# Antibody variants against a Pseudomonas DUF3077 protein

The target was a DUF3077 domain-containing protein from Pseudomonas.

Target sequence: MKQIVVPLSPAAMHRLDLDQCLPGDLEQCSLSAEHYQQLWDSGLIERLNRQLGCLIDEHEDASIQGAEALATAQALIEQTPLAPALKTSLLQLTTLARAKASGLFFYF

Starting Fv, with heavy chain (HC) and light chain (LC) each numbered sequentially: VH: QVQLVQSGAEVKKPGASVKVSCKASGYTSIYAFMNWVRQAPRQGLEWMGMIAIVNGNTRYAQKFKDRVTMTRDTSTSTVYMELSSLRSEDTAVYYCARSPFGVNPSSALDYWGQGTLVTVSS VL: DIVMTQTPLSLSVTPGQPASISCRSSESVQDPFGINFLYWYLHKPGQPPQLLIYLASNRASGVPDRFSGSGSGTDFTLKISRVEAEDVGVYYCMQDRNLRYTFGGGTKVEIK

Co-folded model of the target and the binder:
Amino acid sequence: MKQIVVPLSPAAMHRLDLDQCLPGDLEQCSLSAEHYQQLWDSGLIERLNRQLGCLIDEHEDASIQGAEALATAQALIEQTPLAPALKTSLLQLTTLARAKASGLFFYF
Amino acid sequence: QVQLVQSGAEVKKPGASVKVSCKASGYTSIYAFMNWVRQAPRQGLEWMGMIAIVNGNTRYAQKFKDRVTMTRDTSTSTVYMELSSLRSEDTAVYYCARSPFGVNPSSALDYWGQGTLVTVSS
Amino acid sequence: DIVMTQTPLSLSVTPGQPASISCRSSESVQDPFGINFLYWYLHKPGQPPQLLIYLASNRASGVPDRFSGSGSGTDFTLKISRVEAEDVGVYYCMQDRNLRYTFGGGTKVEIK
Repeated sequence: MKQIVVPLSPAAMHRLDLDQCLPGDLEQCSLSAEHYQQLWDSGLIERLNRQLGCLIDEHEDASIQGAEALATAQALIEQTPLAPALKTSLLQLTTLARAKASGLFFYF
Repeated sequence: QVQLVQSGAEVKKPGASVKVSCKASGYTSIYAFMNWVRQAPRQGLEWMGMIAIVNGNTRYAQKFKDRVTMTRDTSTSTVYMELSSLRSEDTAVYYCARSPFGVNPSSALDYWGQGTLVTVSS
Repeated sequence: DIVMTQTPLSLSVTPGQPASISCRSSESVQDPFGINFLYWYLHKPGQPPQLLIYLASNRASGVPDRFSGSGSGTDFTLKISRVEAEDVGVYYCMQDRNLRYTFGGGTKVEIK
């Protein structure tokens, strides 16, 4: 299952790093095969990688952390033509990551 | 204005590892990838992987991913490439090369180090 | 990996005459926004590679206007309108679609 998650506290982020998450630790967006493919086909993942150097791929875990990086990610998501449900989910996660001073964590 | 200075030539035996350094001098941005590219004798250029200076994230070419490790030390503006389990076909000149990232999507390899000869022989 | 195929493997050119080098990729190097992630480099003996053309058609700083790049998608060309002695070396195309770089096999240019 392909996912993007936001840990909701420093303790949740620490538990995420240890693969020991508890109920309520994460807010997440599970991606259908169609939505996952759309992230790649739209150019969003490549633009995130080219602008932020996060190097998201299909083989290793990646994250976008930091206020400036998350603001850039939000702008890129806003600019990218995506299915409305997918775009809404990504923007909600990104807004949450910014509000919590957390990050977007990619499990592809 | 930006210079990339690499460590000196190395001679290694098969099965050993080599660690090559690349130090940036001049005014340079941490919003860049440092790439490693090699050229074996009488062969073309081959990309091995990259490291993002700002965050240390890496991406390796599939051919090398089980044998290569790239790291950086931002306090010294230095990146390292370590290649393990060396074979004679790893004899090559190894270059570091910078590519910027940011709003402008141009990812050209714009500054290159002088190259480091690594010779693998028994 | 995207395979880059260059032709010819070598050129011998009379000074002042034009030269043309072809590069074909196994997959499109063009992104959804129309940007072609294709580059040309010159590797002179005893020096590191030098960027000539970025994003298919843009000359890098300091590169003479006798160098031009063209093409899109999978087929690209580097042209030198009048070859000069300092142009001797091996020319490489490179792509970085999806931030994974691959080089063509090179084209050696010599003066005859």

All structures and binding outcomes here were computed, and none was measured.

## The CDR3 loops near target E46 to Q51

The first variant, L to E at LC position 99, was expected to bind more weakly than the starting sequence. The leucine had rested against target N49 and R50. Glutamate kept only R50, without forming a salt bridge, and HC M50 lost its contact with target L55. Nonpolar packing apparently suited this spot better than a charge, even beside an arginine. The parent sequence kept its leucine.

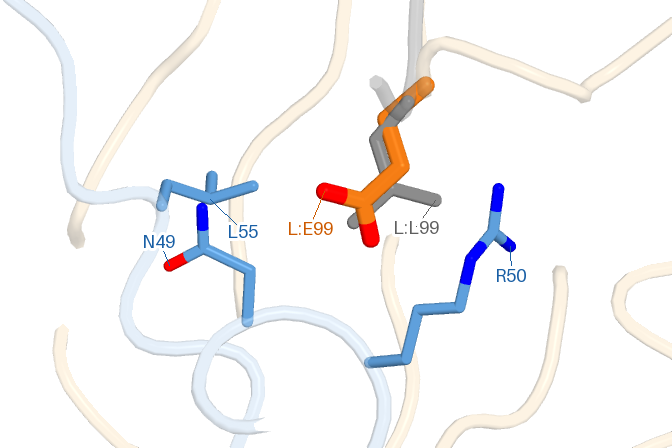
L to E at LC position 99, with the old side chain gray, the new one orange, and target N49, R50 and L55 blue. In every panel, a dashed line is a polar contact in that particular model; the discussion ignores those that don't recur across predictions.

N to G at LC position 98 was predicted to raise affinity. The asparagine had only grazed target E46 and R50, whereas glycine hydrogen-bonded to E46 through its backbone. HC R59 also gained a hydrogen bond to the target L55 backbone, while HC N57 stopped packing against L55. Glycine's flexibility may have let the loop settle into a better bonding geometry. This variant became the parent sequence.

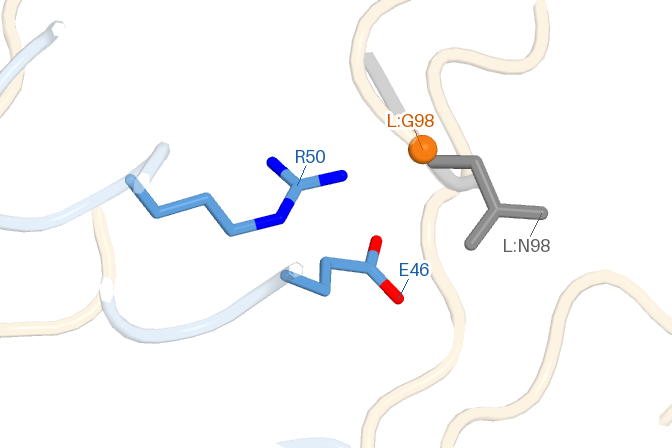
N to G at LC position 98, beside target E46 and R50.

With V to N at HC position 103, predicted engagement with the target remained steady. Both side chains merely brushed target Q51, so the new amide had little to act on. The mutation was not carried forward.

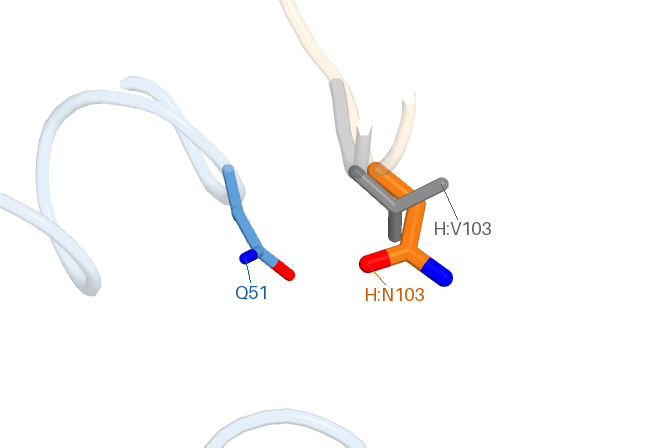
V to N at HC position 103, near target Q51.

## The loops along target R47 to D61

When N to K at HC position 57 and S to E at HC position 107 were introduced together, the modelled complex was tighter. In CDR2, HC N57 had hydrogen-bonded to the backbone of target C54. The longer, positively charged lysine lay against target L55, formed a salt bridge with E60 and hydrogen-bonded to the D61 backbone. HC position 107 had no stable target contact in either the parent sequence or the variant. The contacts pointed to the lysine, but neither mutation was tested alone. Both entered the parent sequence.

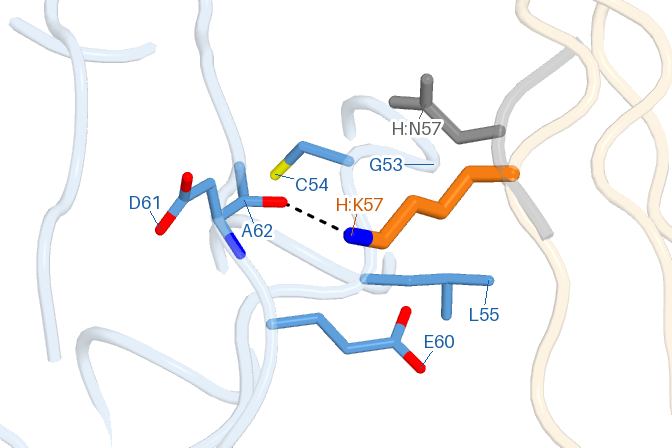
N to K at HC position 57, with target C54, L55, E60 and D61.

G to D at HC position 102, paired with F to Y at LC position 33, left predicted binding about the same. The glycine's backbone hydrogen bond to the target R50 backbone disappeared, and aspartate found no lasting partner. In LC CDR1, tyrosine preserved the ring's packing against target R47 and added a hydrogen bond to it. A loss and a gain may have cancelled, and neither mutation was kept.

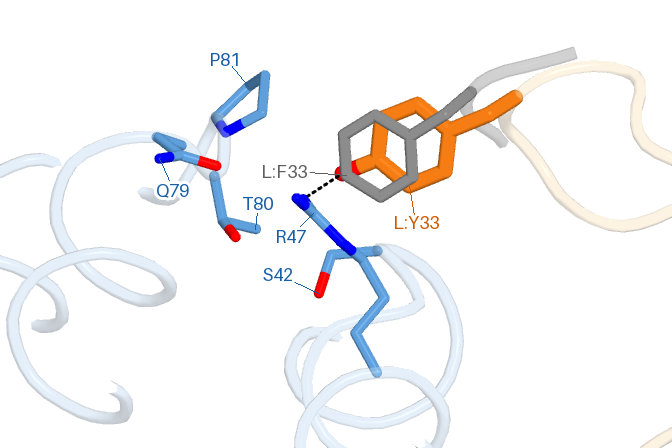
F to Y at LC position 33, with target R47, T80 and P81.

The variant with F to G at HC position 101 was expected to bind more tightly than the parent sequence. This CDR3 phenylalanine had covered target R50, Q51, L52 and G53, while glycine hardly reached R50 and Q51. However, new packing appeared between HC Y31 and target L52, HC F33 and target R50, and HC V54 and target G53. HC M50 and R59 let go of target L55, and HC R59 lost a hydrogen bond to the target I56 backbone. The bulky ring may have been holding neighboring loops off the surface. The glycine joined the parent sequence.

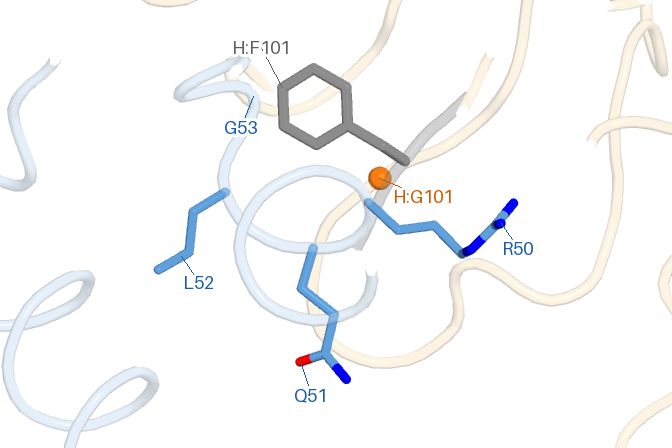
F to G at HC position 101, facing target R50, Q51, L52 and G53.

F to Y at LC position 37 was predicted to leave affinity intact. Either ring lay against target R50, and the hydroxyl added no hydrogen bond to the target. HC Y31 and N104 picked up packing against target Q51 as HC P105 lost its hold on R50 and Q51, seemingly an even trade. The phenylalanine stayed.

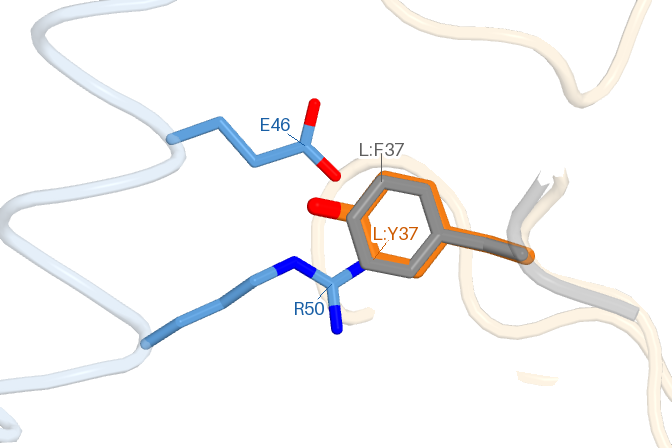
F to Y at LC position 37, beside target E46 and R50.

After P to Y at HC position 105, modelled engagement held level. Proline had sat against target R50 and Q51, but tyrosine made no persistent contact despite its size. HC Y31 gained packing against Q51, which may have compensated. The parent sequence was retained.

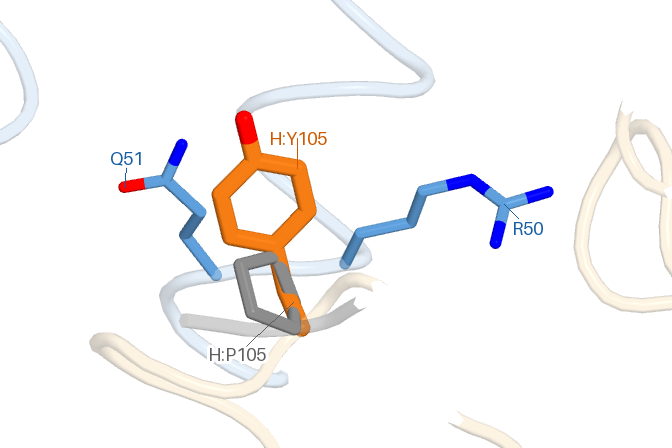
P to Y at HC position 105, with target R50 and Q51.

## HC CDR2 beside target G53

When V to I was introduced at HC position 54, the complex was predicted to be about as tight as before. Isoleucine met target G53 just as valine had. HC Y31 gained packing against target Q51 and a hydrogen bond to E68, but HC F33 lost target R50, and HC A52 and N55 lost their contacts with G53. The extra carbon appeared only to redistribute contacts, and valine was kept.

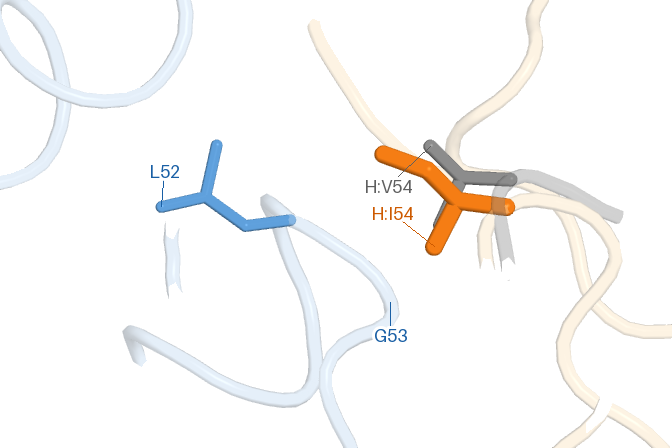
V to I at HC position 54, near target L52 and G53.

V to R at HC position 54 also left computed binding essentially unchanged. Arginine exchanged packing against target G53 for a hydrogen bond to the target Q65 backbone, and HC R59 regained target L55. The same HC F33, A52 and N55 contacts were lost as with isoleucine, suggesting that larger residues here paid for their gains by displacing neighbors. Valine again stayed.

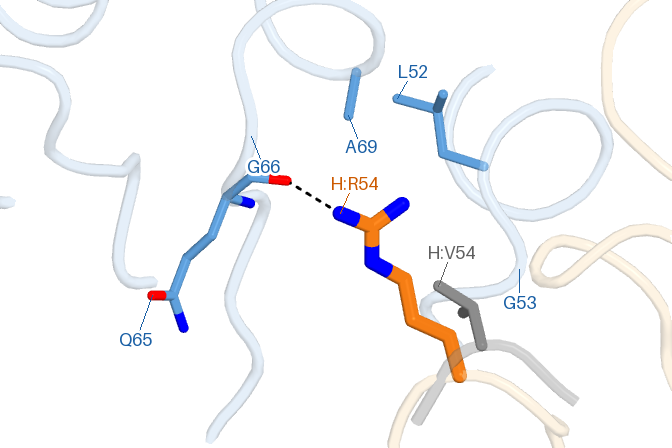
V to R at HC position 54, with target G53, Q65 and their neighbors.

## The CDR3 loops around target R50 and Q51

The variant carrying P to G at HC position 105 was expected to bind about as tightly as the parent sequence. Proline's packing against target R50 and Q51 dwindled to a faint touch on R50, with nothing gained elsewhere. Together with the tyrosine variant, this suggested that the proline's contacts contributed little. The mutation was set aside.

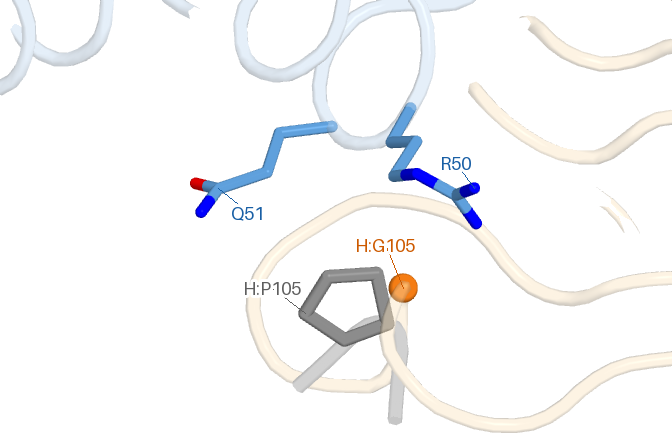
P to G at HC position 105, beside target R50 and Q51.

G to L at HC position 102, combined with D to Y at LC position 96, was predicted to preserve affinity. The backbone of HC G102 by now bonded to that of target Q51; leucine kept this bond and added packing against target E68 and T72. LC Y96 retained the backbone hydrogen bond to target R50 but replaced the salt bridge with packing. HC Y31 gained target A69, and HC P105 lost R50. Added packing may have offset the missing charge pair, though the pairing left this unresolved. Neither mutation was adopted.

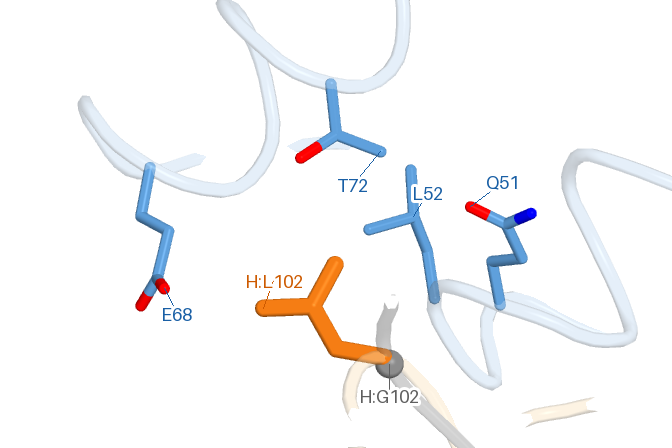
G to L at HC position 102, with target Q51, L52, E68 and T72.

## The rim of the interface

With N to S at HC position 55 and P to L at LC position 32, predicted engagement weakened. Serine kept the asparagine's hydrogen bond to the target G53 backbone. Proline had fitted against target S42 and G43, whereas leucine reached only S42, and neighboring LC F33 lost target T80. Proline's rigidity may have positioned LC CDR1, but a cost from the shorter serine could not be excluded. Both mutations were dropped.

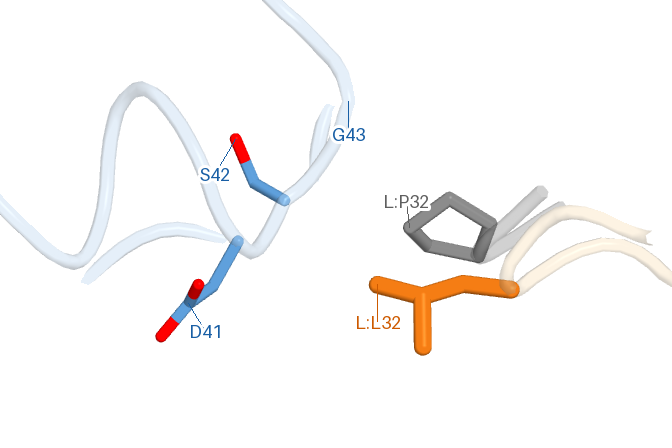
P to L at LC position 32, near target D41, S42 and G43.

When V to D was introduced at HC position 103, modelled binding was little different. Valine's glancing contact with target Q51 vanished, and aspartate formed nothing stable in its place. As with asparagine, the position seemed too peripheral to matter, and the parent sequence stood.

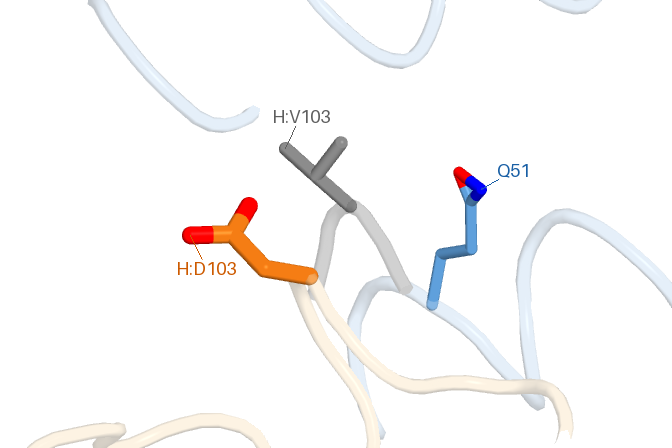
V to D at HC position 103, near target Q51.

Y to F at HC position 31 left predicted binding much as it was. This CDR1 ring still leaned on target L52 and, without its hydroxyl, also packed against target E68 and A69. The contacts did not explain why the added packing brought no gain. Tyrosine was retained.

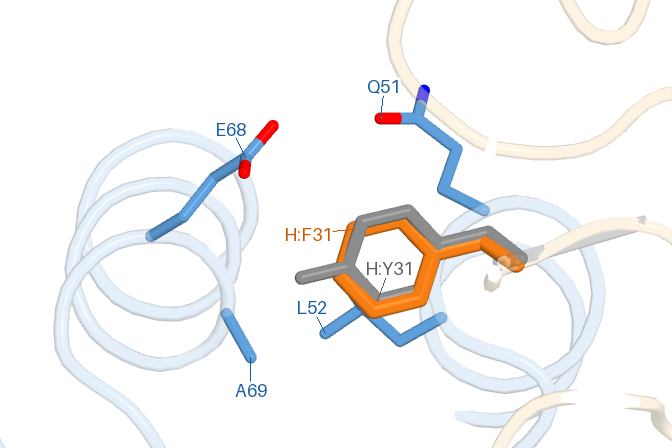
Y to F at HC position 31, with target Q51, L52, E68 and A69.

## The interface as a whole

The best design combined N to G at LC position 98 with N to K at HC position 57, F to G at HC position 101 and S to E at HC position 107. It was predicted to bind far better than the start, and its interface was modelled with confidence.

Final sequence: VH: QVQLVQSGAEVKKPGASVKVSCKASGYTSIYAFMNWVRQAPRQGLEWMGMIAIVNGKTRYAQKFKDRVTMTRDTSTSTVYMELSSLRSEDTAVYYCARSPGGVNPSEALDYWGQGTLVTVSS VL: DIVMTQTPLSLSVTPGQPASISCRSSESVQDPFGINFLYWYLHKPGQPPQLLIYLASNRASGVPDRFSGSGSGTDFTLKISRVEAEDVGVYYCMQDRGLRYTFGGGTKVEIK

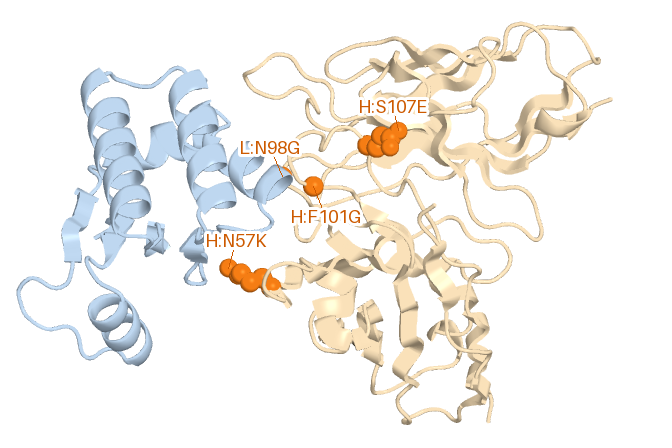
The final complex, with the target pale blue, the binder pale orange and side chains that differ from the start as orange spheres.

The predictions favored a binder that surrounded target R50, with aromatic rings at HC 33 and LC 37, an aspartate at LC 96 and a leucine at LC 99. Nearby, target E46 took a salt bridge from LC R97 and a backbone hydrogen bond from LC G98. On one flank, LC P32 and F33 covered target S42, G43, R47, T80 and P81. On the other, small nonpolar HC A52 and V54 fitted against target G53, while HC N55 and the long HC K57 bonded to target backbone. The lysine's salt bridge with target E60 did not persist in the final model.

In HC CDR3, the predictions favored glycine over a bulky ring at position 101, with the adjacent backbone bonding to target Q51, while HC positions 103 and 105 tolerated substitution without benefit. They argued against glutamate at LC 99, and against combining leucine at LC 32 with serine at HC 55.